Biochemist: The target is a PD(D/E)XK endonuclease domain-containing protein from Malikia spinosa, possibly just one domain of it, and the binder is a nanobody, numbered sequentially along its chain.

Target: MMADTVSAIRESSMIKSGALGELAAMKHFLSLGYEAYTAVTDSSTYDIILAKDGQLLRVEVKTTAARSRNNKGWVVHLKRVRPNKTQNKIHPFDSSRIDLLAVYITPLDRVVIFEARNLQQRSTLSILDGQLATLS

Starting nanobody: EVQLVESGGGLVQPGGSLRLSCTASGMNIGLYTVGWYRQAPGNQRELAATISPNGSTTYADSVKGRFTISRDKNTVYLQMNSLKPEDTAVYYCHLTGPVIYGGRSEYWGQGTQVTVSS

The two are predicted to dock like this:
């Protein structure tokens, strides 16, 4: 299927990068034998819904090109910091709303999958080069 | 928080059959390559069979034609037929795959004993 999502992306590199991540994640899950669905609208609650063997899975997609400070892996930022009028507040990643986090590492053109329940309260996620080597 | 639970081991006569099961709590097992490994006393742990997320299977030569690995929903099975005394071992369920779970790339079960003797 030649979904023209790339040509519909705004000139912003963030929007283009996000759409590329969703396409890469969908390709990945299709190769694992899942049916994959995306919302028609831009404001869906989930990036991808997967179906297989009577099970539905809710997926959030993140993209990254950022190296870690020690240059030994990739970093994904999971939560948004919201300034509070009287104090700084950090809203942790709420992993209960999704089943899977798919991370597209743009320079590698590679998707890595995490089960969201084990990412509770994280602000960042690191994917080490050594971990990537063992996943192939 | 990931726990792999093996079951179905036991004592069986030569020529008999057993069916091992592996279930995982806290993860979707279908996203992993699942393997059954075995370790006889005094030996290194060795691979017997695998099943990938897409359903592809592999078998060690010593078990081909006698063992069948399969997956149904969140359970992986090892059907062991025509069992021999040489199959006596602790059998371990093992998960690896593209999913990094808690920062780890593989998980092991506690093992289930299979004993083949008359």
């Amino acid at each position: 299927m030649m979904a023209d999502t790339v040509s519909a992306i705004r000139e912003s590199s963030m929007i283009k990068s996000g759409a590329l991540g969703e396409l890469a994640a969908m390709k990945h899950f299709l190769s694992l034998g899942y049916e994959a669905y995306t919302a028609v609208t831009d404001s869906s609650t989930y990036d991808i819904i997967l179906a297989k063997d009577g099970q539905l899975l809710r997926v959030e997609v993140k993209t990254t090109a950022a190296r870690s400070r020690n240059n030994k892996g990739w970093v994904v930022h999971l939560k948004r910091v919201r300034p509070n009028k009287t104090q700084n507040k950090i809203h942790p990643f709420d992993s209960s709303r999704i089943d899977l986090l798919a991370v597209y590492i743009t320079p590698l053109d590679r998707v890595v999958i995490f089960e969201a329940r084990n990412l509770q309260q994280r602000s960042t996620l690191s994917i080490l080069d050594g971990q990537l080597a063992t996943l192939s | 928080e990931v726990q792999l639970v093996e079951s179905g081991g036991g004592l069986v006569q030569p020529g008999g059959s057993l069916r091992l099961s592996c279930t995982a709590s806290g993860m979707n097992i279908g996203l992993y390559t699942v393997g059954w490994y075995r370790q006889a006393p005094g030996n290194q742990r060795e691979l017997a069979a695998t099943i990938s997320p897409n359903g592809s299977t592999t078998y060690a030569d010593s078990v081909k034609g006698r063992f069948t690995i399969s997956r149904d929903k969140n359970t992986v099975y090892l059907q062991m037929n025509s069992l021999k005394p040489e199959d006596t071992a602790v059998y371990y369920c093992h998960l690896t795959g593209p999913v990094i779970y808690g920062g780890r790339s593989e998980y092991w079960g506690q093992g289930t004993q299979v004993t083949v003797s008359s």

What is the site like?

Structural biologist: It spans strands, helices and loops, mixing hydrophobic target residues such as Leu57, Leu100 and Phe114 with charged ones such as Lys52, Asp53 and Glu115. All structures and binding outcomes here are computed predictions, not assay measurements.

Biochemist: What does P53Y do in the nanobody's CDR2?

Structural biologist: Pro53 has no assignable partners, because the starting design cannot be docked reliably. The mutant is predicted to bind worse. Its placement is also uncertain, so no contact explains the drop.

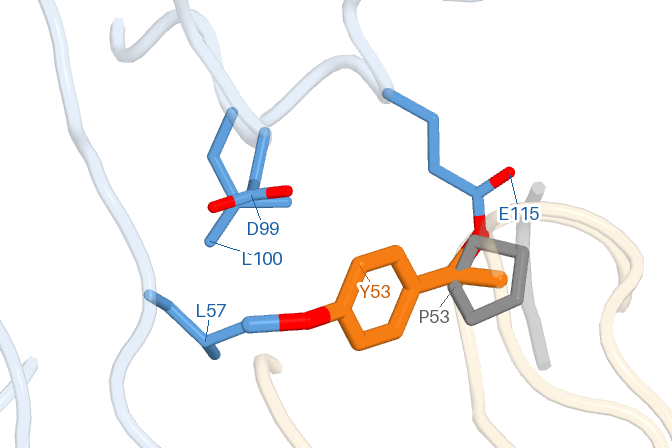
P53Y near target Leu57, Asp99, Leu100 and Glu115, with the old binder overlaid on the new pose; close-ups show old side chains gray, new ones orange and target residues blue. In every panel, a dashed line is a polar contact in that particular model; the text goes by what most predictions agree on, which may be fewer bonds.

Biochemist: And N28F, in CDR1?

Structural biologist: Asn28 likewise has no known partners. This substitution is predicted to be beneficial, and the mutant becomes the parent sequence. A defined pose emerges, with Phe28 against the target's Leu57, Asp99 and Leu100 and its backbone hydrogen-bonded to target Glu115. The ring probably covers the leucines better than a small polar amide can.

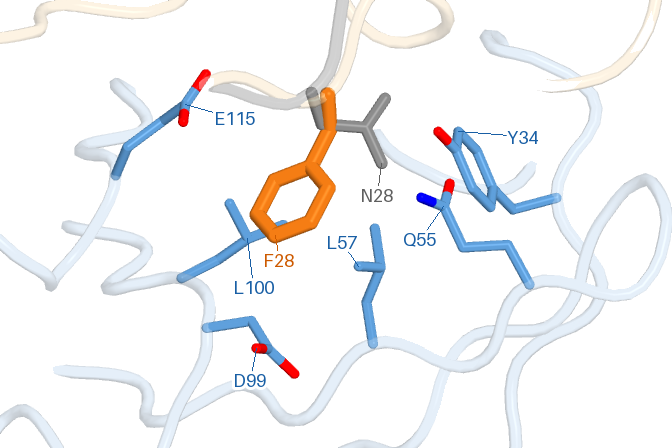
N28F beside target Leu57, Asp99, Leu100 and Glu115.

Biochemist: Suppose we add P53Y, P98D and E106D together.

Structural biologist: Pro53 rests on target Leu32 and bonds through its backbone to target Lys52. In CDR3, Pro98 touches target His28 and pairs backbones with target Ile113, while Glu106 has no lasting partner. The combination is expected to enhance affinity greatly, and all three carry forward.

The pose shifts. Tyr53 keeps the proline's contacts, Asp106 stays unengaged, and Asp98 hydrogen-bonds to target Ser136, including backbone to backbone. Binder Gly30 gains a backbone bond to target Lys52, and framework Arg71 a salt bridge to target Asp53, although the Phe28 and Tyr32 bonds to target Glu115 disappear. The new polar network may explain the gain, but no single substitution can claim it.

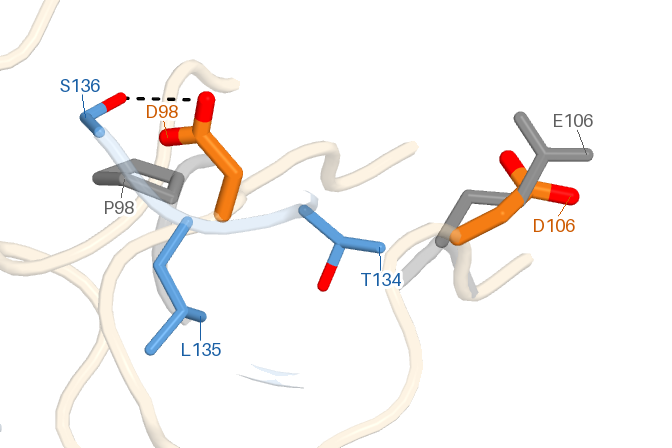
P98D and E106D with target Thr134, Leu135 and Ser136, the old binder overlaid on the new pose.

Biochemist: What about V34I in CDR1 with T96I in CDR3?

Structural biologist: Neither Val34 nor Thr96 consistently touches the target. The mutant is predicted to bind much worse. The isoleucines make no contact either, but Phe28 moves from the target's Asp99 and Leu100 toward its Tyr34 and Gln55, and Gly30 loses its bond. Extra bulk may disturb the loops from within.

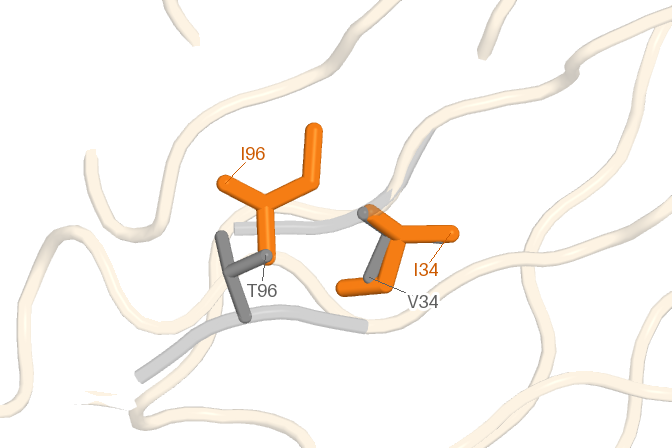
T96I and V34I, the old binder overlaid on the new pose, with no target residue close enough to draw.

Biochemist: And those two plus T33V?

Structural biologist: Thr33, in CDR1, also lacks a steady partner. This is predicted to be strongly deleterious. None of the new side chains engages the target. Binder Tyr32 bonds to target Glu115, but the Gly30 bond and Arg71 salt bridge are lost, suggesting indirect damage.

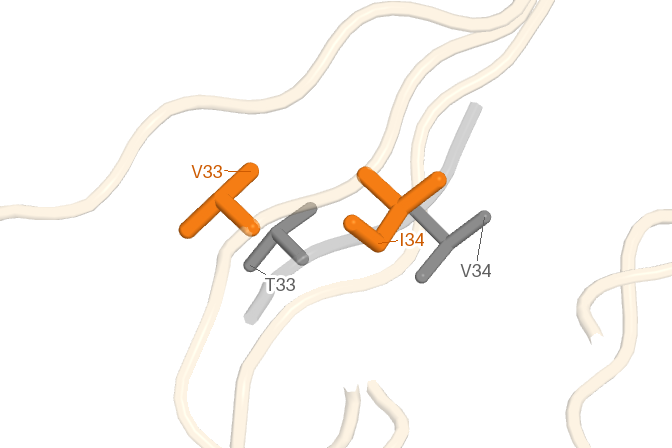
T33V and V34I, with no target residue close enough to draw.

Biochemist: How does V34I fare alone?

Structural biologist: It adds one methylene to a valine that makes no steady contact, and it is expected to hurt badly. Ile34 stays off the target, yet Phe28 leaves target Leu100 and Gly30 releases target Lys52. Position 34 usually points into a nanobody's core, where a larger residue could displace CDR1.

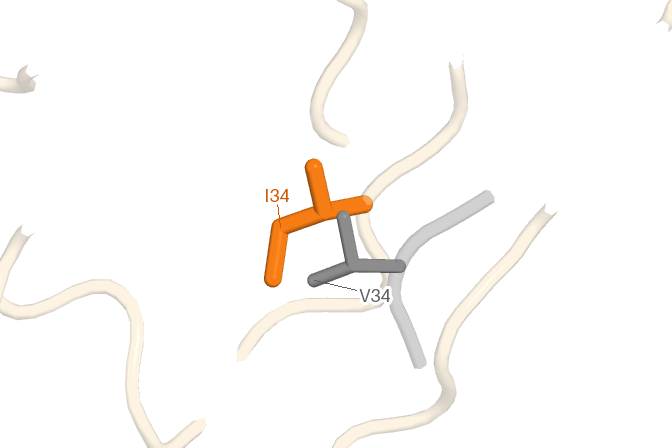
V34I, with no target residue within drawing range.

Biochemist: What happens with F28R, N54W and D98W?

Structural biologist: Phe28 covers the target's leucine patch, Asn54 grazes target Leu32 and Gly33, and Asp98 holds target Ser136. A large loss of affinity is predicted, and no reliable pose remains. Putting charge on the leucines and removing the carboxylate are both plausible causes, but they cannot be separated from N54W.

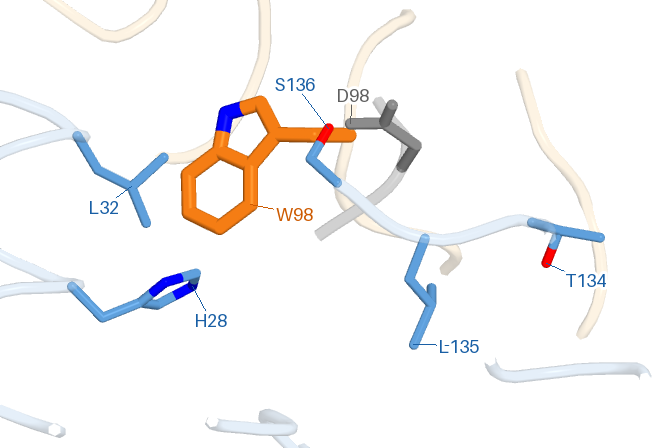
D98W overlaid on the earlier design's pose, near target His28, Leu32, Thr134, Leu135 and Ser136.

Biochemist: How about T33V with V34I?

Structural biologist: Both original residues lie off the interface. The pair is expected to reduce affinity sharply, and the complex becomes uncertain. V34I does comparable harm alone, so this says little about Val33.

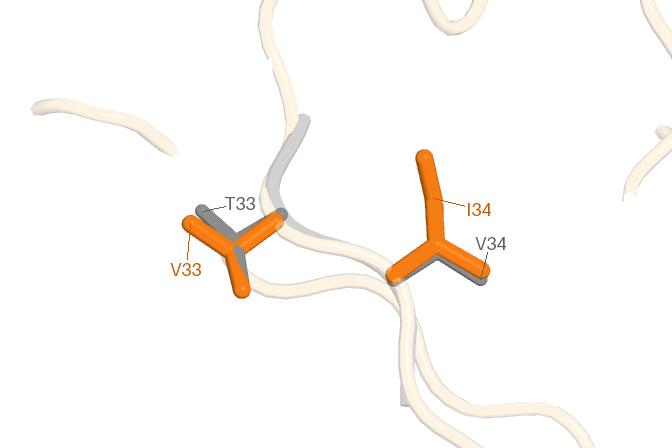
T33V and V34I overlaid on the earlier design's pose, with no target residue close enough to draw.

Biochemist: Take G30D, I100L and Y101H.

Structural biologist: Gly30 has its backbone bond to target Lys52, and Ile100 lies against target Ile113 and Glu115. Tyr101 nestles among the target's Val112, Phe114, Ile127, Gln131 and Leu135, pairs backbones with its Ile113 and bonds to its Leu128 backbone. The mutant is predicted to bind far worse.

In a shifted pose, Asp30 gains a salt bridge to target Lys52 and a bond to target Tyr34, but Arg71 loses its own bridge. Binder Leu100 moves onto target Phe114, and His101 only brushes the target. The smaller, more polar histidine may fill that hydrophobic pocket poorly, though its effect is not isolated.

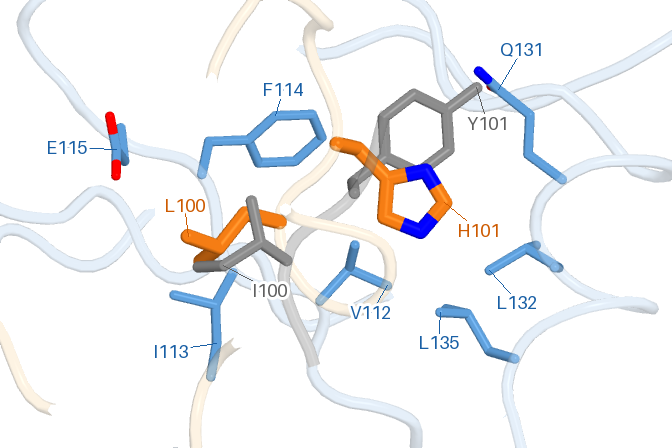
Y101H and I100L near target Val112, Ile113, Phe114, Glu115, Gln131 and Leu135.

Biochemist: What does T96I do by itself?

Structural biologist: Thr96 has no stable target contact. Replacing it is predicted to be highly deleterious, leaving no dependable pose. Contacts offer no explanation, though a small hydroxyl-bearing residue may support the base of CDR3.

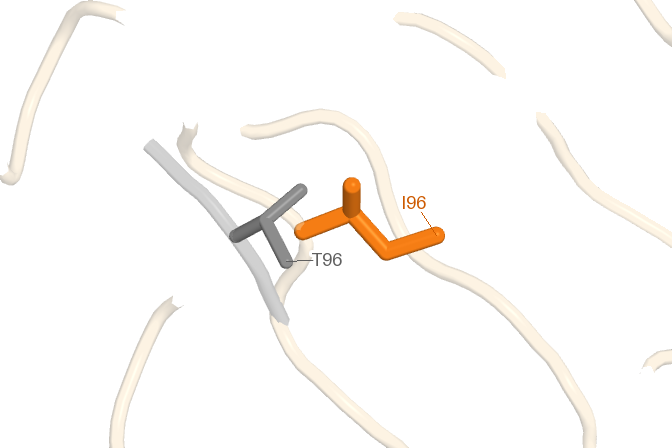
T96I overlaid on the earlier design's pose, with no target residue nearby to draw.

Biochemist: And reverting with F28N?

Structural biologist: Phe28 sits on target Leu57, Asp99 and Leu100. The reversion is expected to hurt severely, and the defined pose vanishes. As a lone substitution, it suggests that the ring remains an anchor despite the contacts gained elsewhere.

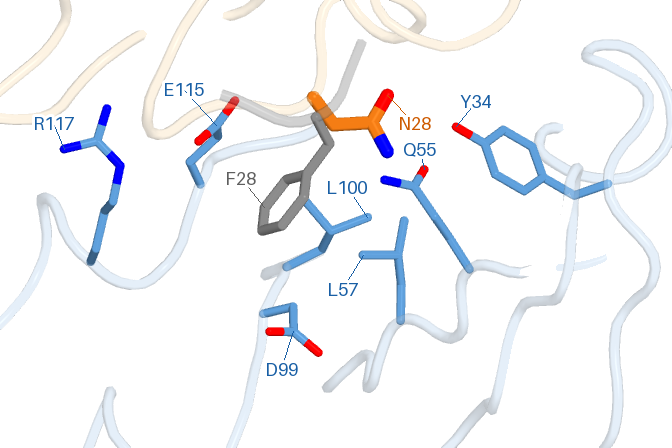
F28N near target Leu57, Asp99, Leu100 and Glu115.

Biochemist: What if T33V accompanies T96I?

Structural biologist: Neither threonine holds on to the target. Binding is predicted to be much worse. The replacements also make no steady contact, and the interface shows no clear change to account for it. T96I is the likelier cause, given its effect alone.

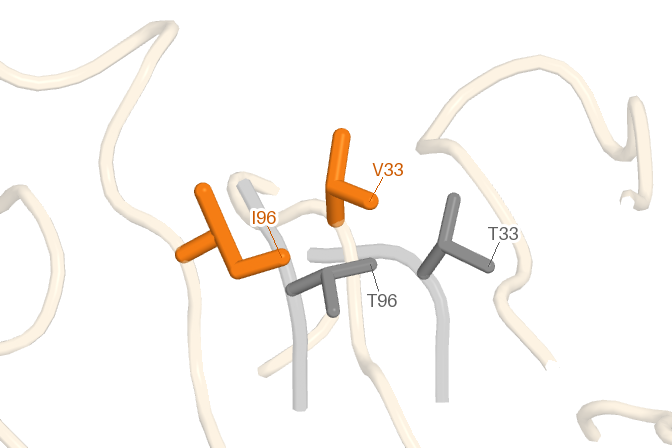
T33V and T96I, with no target residue close enough to draw.

Biochemist: And T33V with R104P, in CDR3?

Structural biologist: Like Thr33, Arg104 has no persistent partner. This mutant is predicted to bind better and becomes the parent sequence. Val33 and Pro104 stay off the target, while Phe28 adds contact with target Glu115. Proline might stiffen CDR3 in a useful shape, but the contacts explain little and either substitution could be responsible.

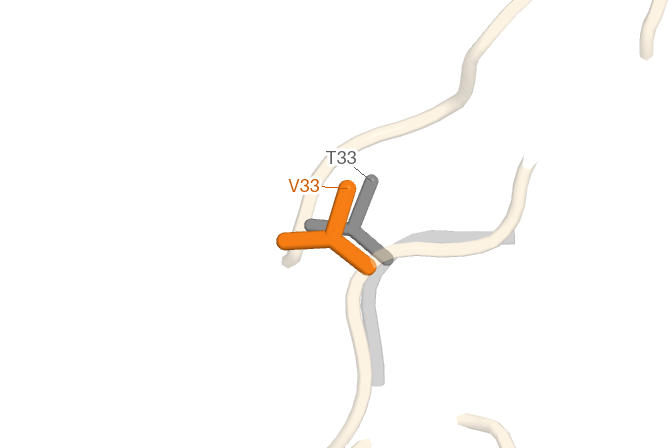
T33V, with no target residue within drawing range.

Biochemist: What comes of G30D with V99Q?

Structural biologist: Gly30 bonds to target Lys52, and Val99 leans on target Leu32. The pair is expected to reduce affinity greatly. Asp30 again engages target Lys52 and Tyr34, but the pose shifts. Gln99 merely skims target Leu135 and Ser136, and Phe28 slides off target Asp99, Leu100 and Glu115. The new salt bridge apparently cannot make up for the disrupted packing.

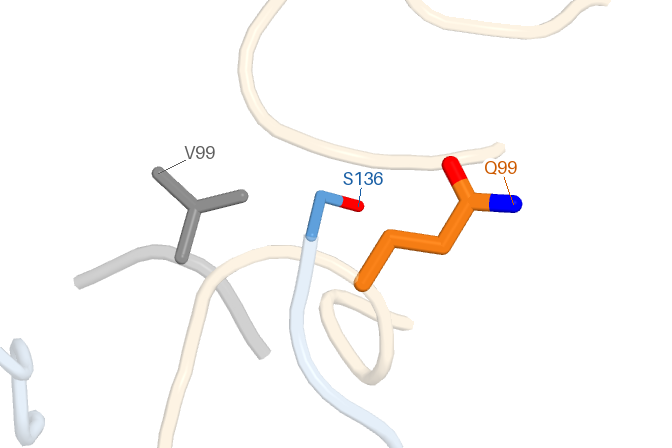
V99Q near target Ser136, with the old binder overlaid on the new pose.

Biochemist: Consider F28L, I100L and Y101E.

Structural biologist: Phe28 covers its patch, Ile100 meets target Ile113 and Glu115, and Tyr101 fills its pocket, now bonding to the target's Ser126 backbone too. The set is predicted to be very deleterious, with no trustworthy pose. Both aromatic rings go at once, and burying glutamate in a hydrophobic pocket is probably costly.

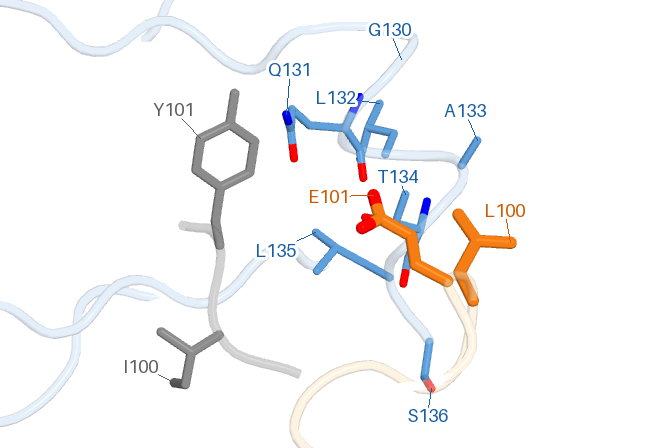
Y101E and I100L overlaid on the earlier design's pose, beside target Gly130 through Ser136.

Biochemist: How do G30A, V99K and Y101L fare?

Structural biologist: They replace the residues at the target's Lys52, its Leu32 and its Phe114 pocket, respectively. The mutant is predicted to bind far worse. Ala30 loses the backbone bond, while Lys99 keeps target Leu32 and reaches the target's Ser136 backbone. Leu101 preserves the packing and backbone pairing, but not the bonds to target Ser126 and Leu128. Hydrophobic filling may be insufficient without the tyrosine hydroxyl, although the other substitutions could also account for the loss.

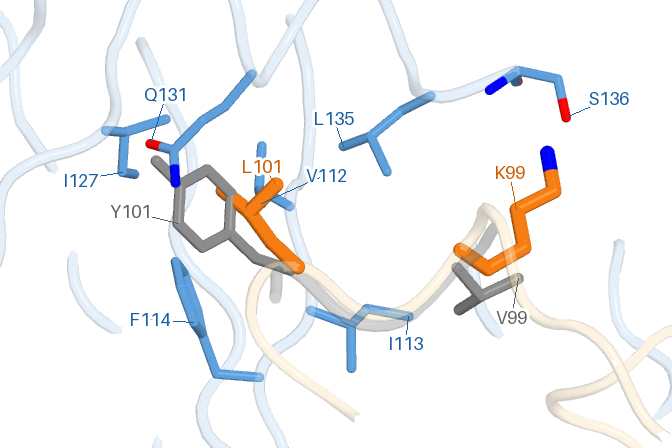
Y101L and V99K among target Val112, Ile113, Phe114, Ile127, Gln131, Leu135 and Ser136.

Biochemist: What about Y53I, D98E and V99I?

Structural biologist: Tyr53 and Val99 both touch target Leu32, Tyr53 also bonds to target Lys52, and Asp98 holds target Ser136. These substitutions are expected to hurt. Ile53 keeps the tyrosine's contacts, but Glu98 retains only the backbone pairing, Ile99 makes just glancing contact, and Gly30 loses its bond. The longer side chains at 98 and 99 may fit less neatly.

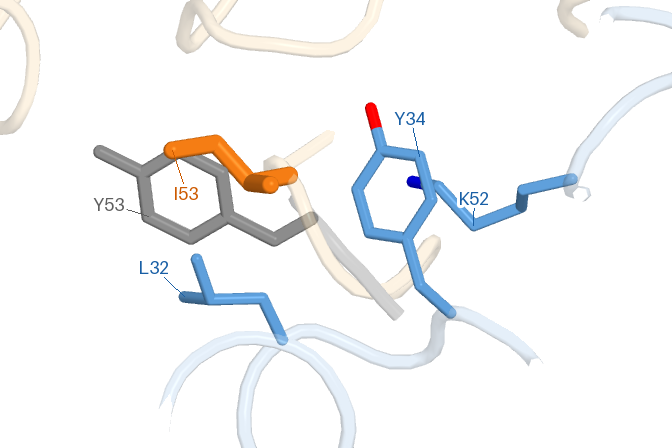
Y53I beside target Leu32, Tyr34 and Lys52.

Biochemist: And L31P, N54S and V99I?

Structural biologist: Leu31 lies against target Tyr34 and Leu100, Asn54 brushes target Leu32 and Gly33, and Val99 rests on that same Leu32. The mutant is expected to bind much worse and cannot be placed reliably. Proline could both remove packing and distort CDR1, though it is not tested alone.

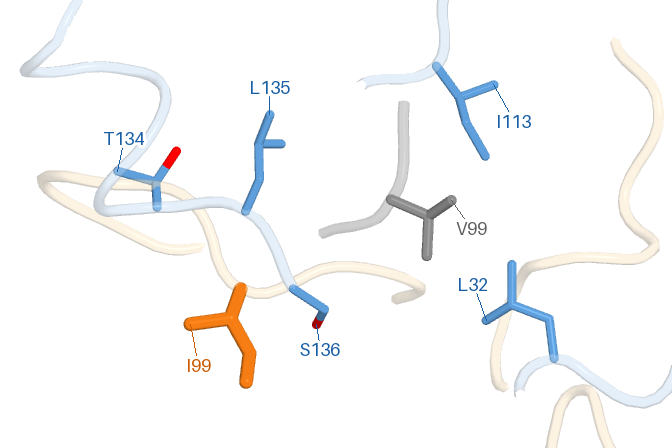
V99I overlaid on the earlier design's pose, near target Leu32, Ile113, Thr134, Leu135 and Ser136.

Biochemist: Which design is best overall?

Structural biologist: The one carrying N28F, T33V, P53Y, P98D, R104P and E106D. It is predicted to bind far better than the start, with a confidently modelled interface.

Final nanobody: EVQLVESGGGLVQPGGSLRLSCTASGMFIGLYVVGWYRQAPGNQRELAATISYNGSTTYADSVKGRFTISRDKNTVYLQMNSLKPEDTAVYYCHLTGDVIYGGPSDYWGQGTQVTVSS

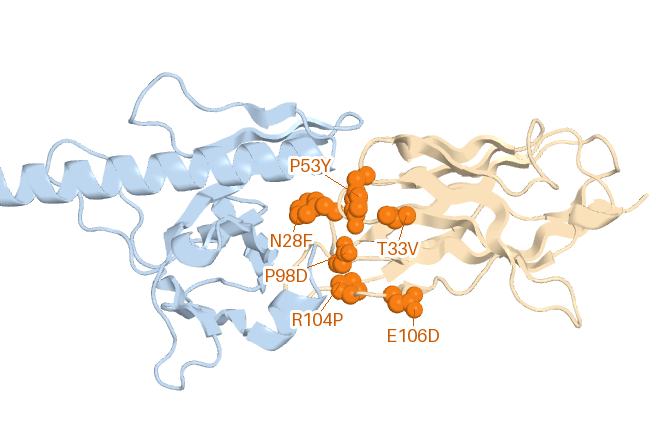
The final complex, with the target pale blue, the binder pale orange and side chains that differ from the start as orange spheres.

Biochemist: So what does this target want from a binder?

Structural biologist: The predictions favor an aromatic ring at binder position 28, over target Leu57 and Leu100, which is the best isolated result. Combined substitutions also point to tyrosine at 101, offering hydrophobic bulk and hydrogen bonding in the pocket by target Phe114, and a short aspartate at 98 for target Ser136.

Around these, the favored design has hydrophobic Leu31 on target Tyr34 and Leu100, Tyr53 and Val99 on target Leu32, and Ile100 on target Ile113. Small Gly30 bonds to target Lys52, while framework Arg71 and Lys73 engage target Asp53 by salt bridge and backbone pairing.

The predictions argue against polar or charged replacements for either aromatic anchor, against adding a side chain at 30, and against isoleucine at 34 or 96, where even residues that make no steady target contact appear to support the interface.